# Shaping a minibinder for barstar

The target is barstar, the ribonuclease (barnase) inhibitor, from Streptomyces.

Target sequence: MTYDPTGPLVVTVDLDGVTDKAGLMDRCARALELPDWFGRNWDALVDCLADHTVWPDGAVERGLLVVVRGWQAYATARSEEWATAREVFAEAADRTPSLTVALALGGSSEQASDQPG

Starting binder: SEAEFKAMVEEIAKNYNSKFVTIPNLSVKEMKILIRQLEIRIKELAIKKGESKEIAGMLEYLQIFARILKALLAYQ

A model of the two together, with the target as the first chain:
Amino acid sequence: MTYDPTGPLVVTVDLDGVTDKAGLMDRCARALELPDWFGRNWDALVDCLADHTVWPDGAVERGLLVVVRGWQAYATARSEEWATAREVFAEAADRTPSLTVALALGGSSEQASDQPG
Amino acid sequence: SEAEFKAMVEEIAKNYNSKFVTIPNLSVKEMKILIRQLEIRIKELAIKKGESKEIAGMLEYLQIFARILKALLAYQ
């Protein structure tokens, strides 16, 4: 596999196994390396996504590409929370010229899951 | 089908101002096909980039989209 450091800095937020808002906030904080004072609420998440001072090193110069995967099960189980999360990501992307957010629908197809088999 | 992926690239290019995107549910094989179609279109647009601002914008966006797919493929 080839990675290209000349494009935007890529951060992958993996929501596989996430069952609630607290889990989503944890995965975002880990992927974006958010500081311990991150408030872990929707308004704080929008603000951190749009705040260059908390972005990973190099992202300000290159742009930031946040790829969110593995969200489908959470979206089904917690549809209202997911609707809010989508609004947060869309608002952050809209407010922030150097930020792109991608929602990957296809995380589960890679596993070819025939549960229970 | 390959034709559907080529049409998808055309649609992606037309949305080059988008900053919030949804990536279709694609297998690894399908992502590789789409990346290939993106790279073909990128080369075509690169030849023409001096012809308009629109072509330059579409070129840049397709490069970003290809990077998104490559990141998804590389993810564990």

All structures and binding outcomes here are computed predictions, not laboratory measurements.

## The binding loop and its neighbours

Problem: How would F20R, I23A and Y75Q together affect the interaction?

Solution: They are predicted to weaken it greatly. Originally, the binder's Phe20 rests against target Phe89, Ala90, Val101 and Leu103, its Ile23 against Leu103 and Ala104, and its Tyr75 hydrogen-bonds to Asp14. The variant cannot be placed reliably, and no single change can be blamed. The start remains the running best.

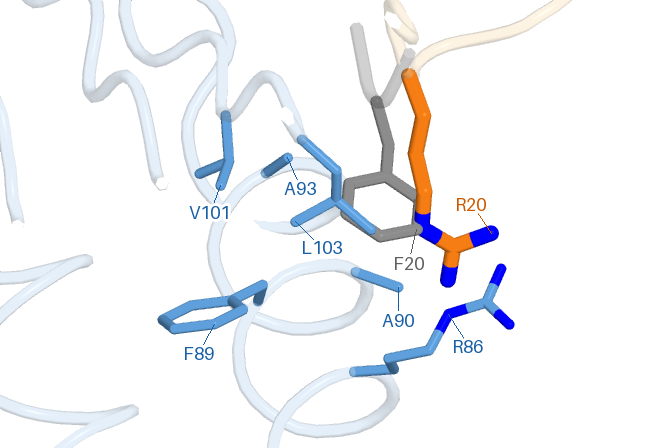
F20R near target Phe89 and Leu103, with the old side chain gray, the new one orange and target residues blue. Here and below, any dashes link polar atoms that lie close in one sampled model; the description keeps to bonds found in a majority of the models.

Problem: Does combining I23G, N25R and V28M reduce affinity?

Solution: Yes, predicted affinity falls sharply. Binder Ile23 pairs its backbone with target Leu103 and Leu105, and binder Asn25 touches Leu105 and Gly106; Val28, in the binder's second helix, has no lasting contact. Glycine may make the loop too flexible, though no dependable pose confirms this.

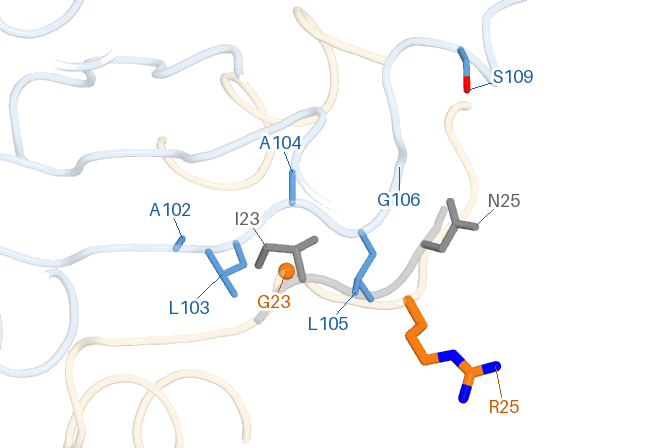
I23G and N25R beside target Leu103, Leu105 and Gly106.

Problem: Is binding lost with K19I?

Solution: Yes, modelled binding declines. The binder's Lys19 touches target Ala93 and hydrogen-bonds to the backbones of Thr96 and Val101. Isoleucine's placement is uncertain, but it lacks lysine's reach and polar tip.

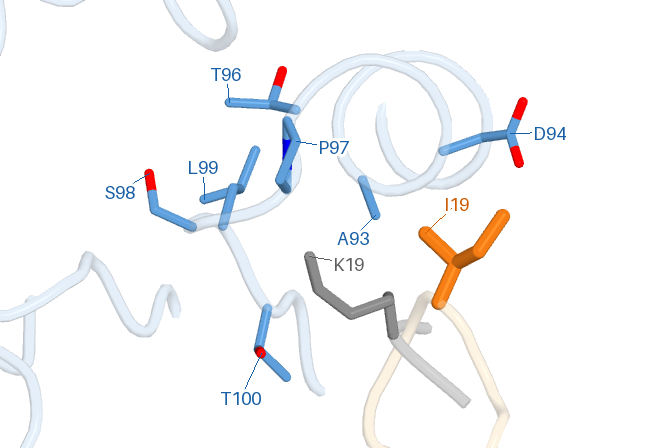
K19I overlaid on the earlier pose, near target Ala93 and Thr96.

Problem: Would you expect K19V to loosen the binder's hold?

Solution: Yes, the predicted hold loosens, again without a clear pose. Two branched hydrophobic replacements now suggest that this position prefers a long, charged side chain.

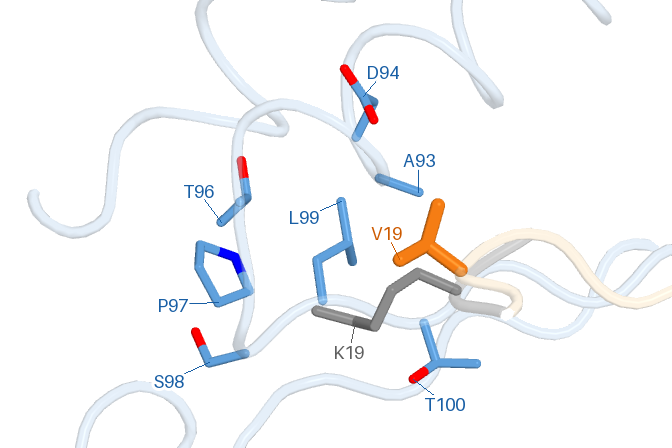
K19V near target Ala93, Asp94 and Thr96.

Problem: Good or bad for binding: F20Y, S27Y and I68L?

Solution: Very bad, by prediction. F20Y brings a hydroxyl to a nonpolar patch, while I68L reshapes the third helix's contact with target Leu65, Val67 and Ala102. Either could disturb packing, but the new geometry is unresolved. Binder Ser27 has no regular partner to lose.

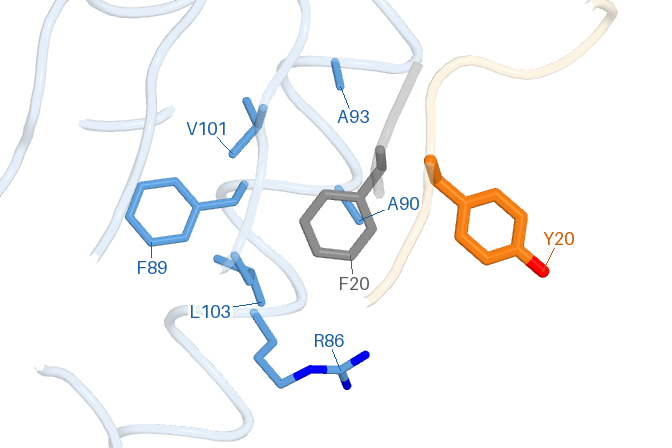
F20Y overlaid on the earlier pose, near target Phe89 and Val101.

Problem: How would K19M, V21M and A74M alter the interaction?

Solution: They are expected to weaken it. Binder Val21 pairs its backbone with target Val101 and Leu103, whereas binder Ala74 makes no consistent contact. The new pose is uncertain, though the outcome again fits a need for lysine's charged tip.

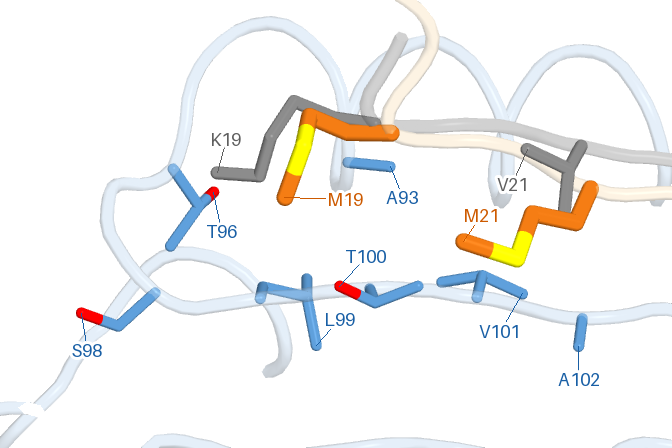
K19M and V21M near target Thr96, Val101 and Ala102.

Problem: Do F20A, L26I and L73M reduce affinity?

Solution: Yes, computed affinity drops steeply, leaving no trustworthy pose. Neither Leu26 nor Leu73 of the binder steadily touches barstar, so the likeliest cause is alanine leaving the patch around target Phe89 uncovered.

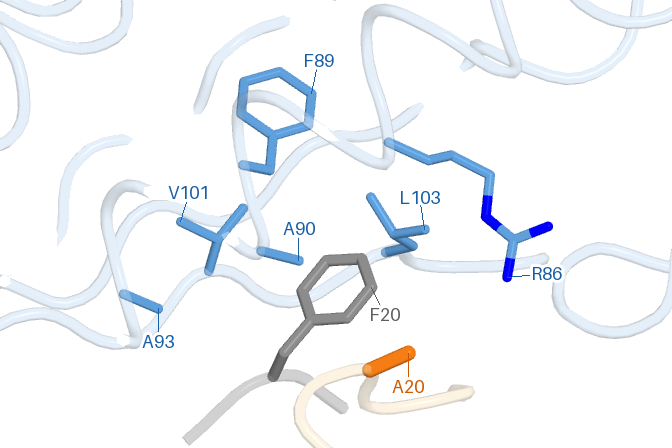
F20A facing target Phe89, Ala90 and Leu103.

## The third helix alongside the loop

Problem: Is binding lost with Y75W?

Solution: No, predicted binding is about the same, and the change is not kept. Tryptophan lies against target Thr12, Asp14 and Arg69 as tyrosine does, but drops the hydrogen bond to Asp14. That bond therefore seems dispensable.

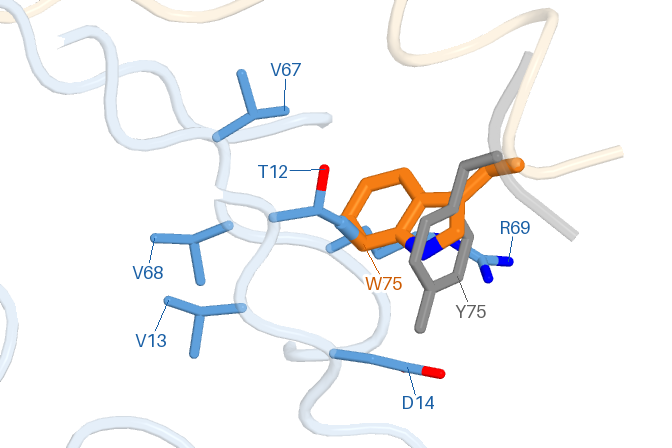
Y75W beside target Thr12, Asp14 and Arg69.

Problem: Would you expect F20L, V21K and P24W to loosen the hold?

Solution: Yes, the modelled hold loosens greatly. This step trims binder Phe20, puts a charge where Val21 meets target Ala102, and enlarges binder Pro24, which only grazes target Leu105. Without a credible pose, the cause stays open.

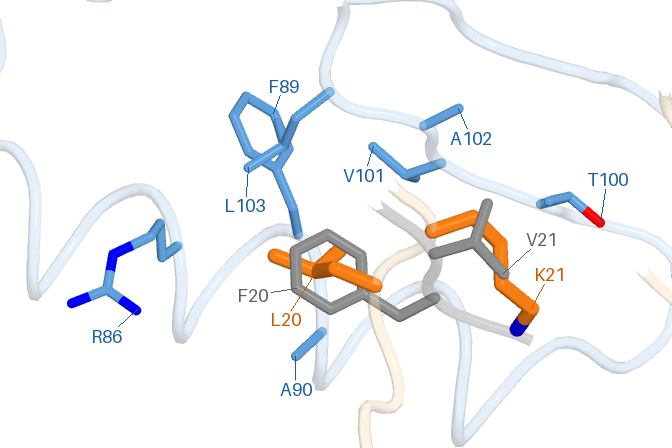
F20L and V21K near target Phe89, Ala102 and Leu103.

Problem: Good or bad for binding: F20Q, I68L and Y75Q?

Solution: Bad, by prediction. All three binder positions touch barstar beforehand, and their new contacts are unclear. Polar glutamine plausibly suits the nonpolar patch around target Phe89 poorly, but this step does not isolate it.

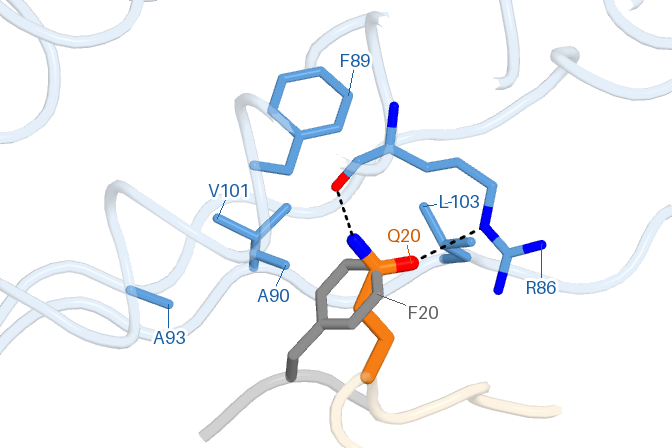
F20Q near target Phe89, Val101 and Leu103.

Problem: How would A74W affect the interaction?

Solution: It likely wouldn't, according to the prediction. Tryptophan reaches from the third helix to target Thr2, but this new contact near the chain's end apparently adds little. The start is still the running best.

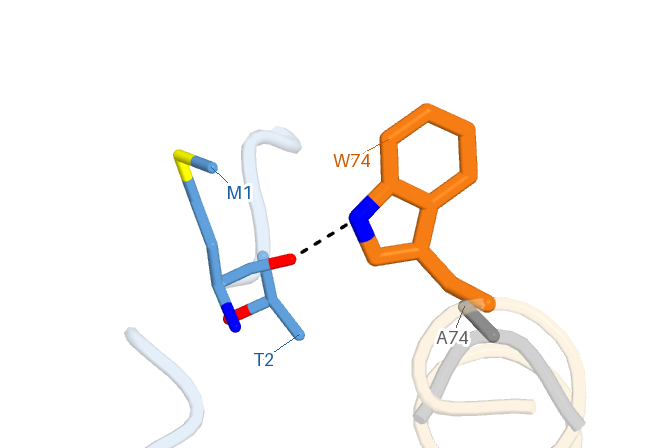
A74W beside target Met1 and Thr2.

Problem: Does I68E reduce affinity?

Solution: Yes, it greatly reduces predicted affinity. Binder Ile68 nestles against target Leu65, Val67 and Ala102, and the variant finds no convincing pose. Glutamate would probably have to shed water there with nothing to offset its charge.

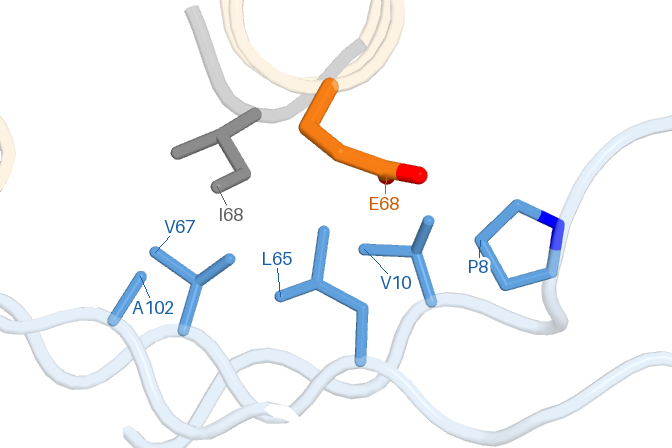
I68E facing target Leu65, Val67 and Ala102.

Problem: Is binding lost with Y75Q alone?

Solution: No, there is a large predicted gain, and this becomes the running best. Binder position 75 trades target Thr12, Asp14 and Arg69 for Val10 as the pose moves. Binder Ile68 gains target Thr100, and binder Ala71 gains Pro8. Meanwhile, binder Val21 loses its backbone bond to Val101 and its contact with Ala102, and binder Ile23 leaves Ala104.

Removing the bulky ring may let the helix settle better, which would fit tryptophan's lack of benefit, though the contacts alone don't explain so large a gain. The earlier combinations containing Y75Q presumably suffer from their other changes.

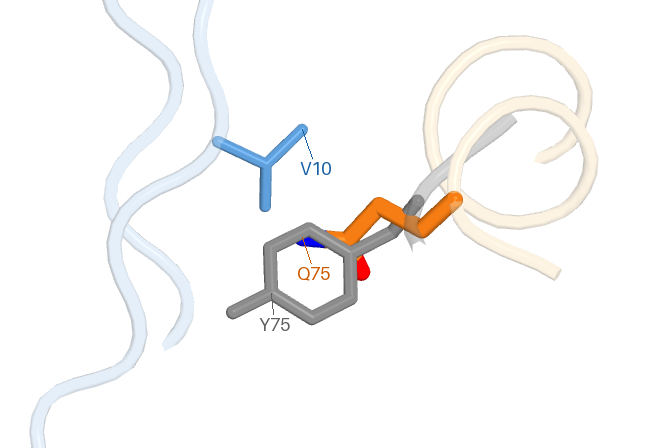
Y75Q beside target Val10, with the old binder overlaid on the new pose.

## The loop along the target strand

Problem: With Gln75 in place, would you expect F20V, V21P and I64S to loosen the hold?

Solution: No, the predicted hold tightens greatly, and all three join the running best. Binder Val20 keeps the contacts with target Phe89, Ala90, Val101 and Leu103, giving up Arg86, which Phe20 touches in the preceding design. Binder Pro21 retains the backbone bond to Leu103, and position 64 has no stable contact before or after.

The pose moves again, and binder Lys19 forms a salt bridge with target Asp94. Proline may stiffen the loop while valine lets it reseat, but the credit belongs to the group.

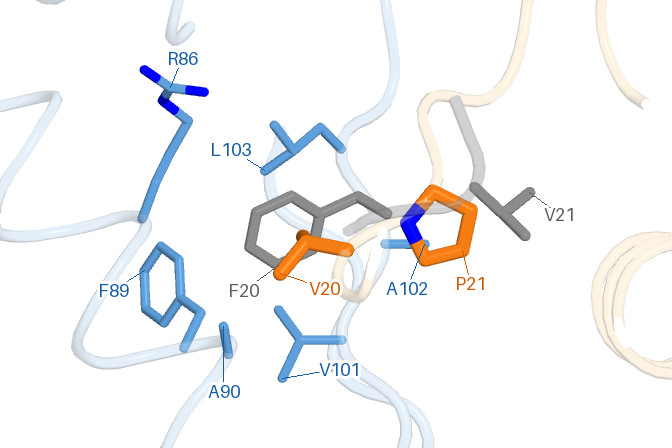
F20V and V21P near target Phe89, Val101 and Leu103.

Problem: Good or bad for binding: V20R, I23V and P24F?

Solution: Very bad, the calculation suggests. Arginine brings charge to Val20's nonpolar site, I23V shortens a side chain resting on target Ala102, and P24F removes a rigid proline. Any could contribute, and the variant's placement is unreliable.

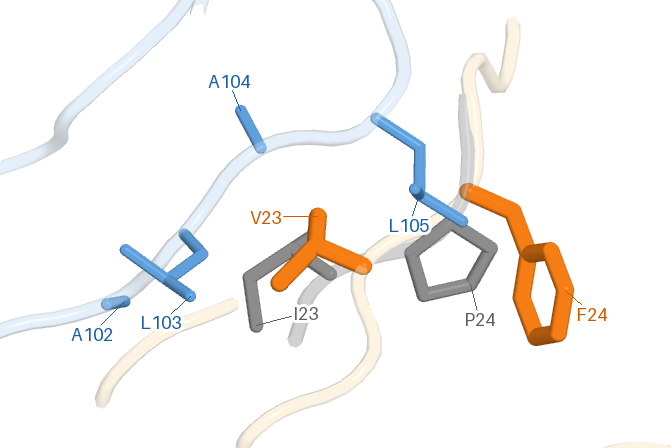
I23V and P24F overlaid on the earlier pose, along target Ala102 to Leu105.

Problem: How would V20D, P21V and T22K alter the interaction?

Solution: They are predicted to weaken it greatly. Binder Asp20 forms a salt bridge with target Arg86 but abandons Phe89, Ala90 and Val101. Binder Val21 keeps the backbone bond, and Lys22 touches target Leu103 as well as Leu105. Binder Ile23 and Asn25 lose target Ala102 and Gly106, respectively. The new charge pair apparently cannot repay the lost packing and, perhaps, rigidity.

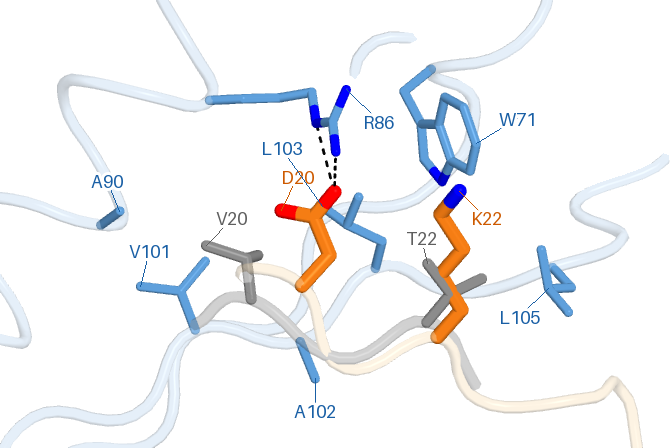
V20D and T22K near target Arg86, Leu103 and Leu105.

## The whole interface

The best design overall carries F20V, V21P, I64S and Y75Q. It has a confidently modelled interface and is predicted to bind far better than the start.

Final binder: SEAEFKAMVEEIAKNYNSKVPTIPNLSVKEMKILIRQLEIRIKELAIKKGESKEIAGMLEYLQSFARILKALLAQQ

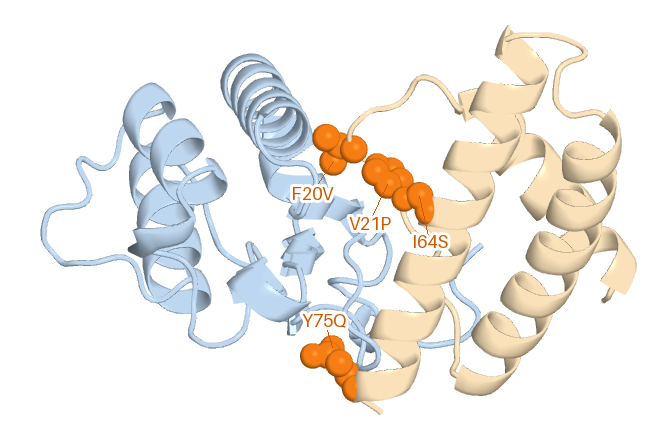
The final complex, with barstar pale blue, the binder pale orange and side chains that differ from the start as orange spheres.

The predictions favor a binder loop whose backbone pairs with target Leu103 and Leu105, here through Pro21 and Ile23. They favor lysine at binder position 19, within reach of target Asp94, and a nonpolar residue at 20, here valine, covering Phe89, Ala90, Val101 and Leu103. On the binder's third helix, they favor isoleucine at 68 against target Leu65, Thr100 and Ala102, and glutamine over a large aromatic at 75.

They disfavor branched hydrophobic residues at 19 and negative charge at 68. Judging only from combined changes, they also disfavor polar, charged or tiny side chains at 20 and smaller replacements for Ile23.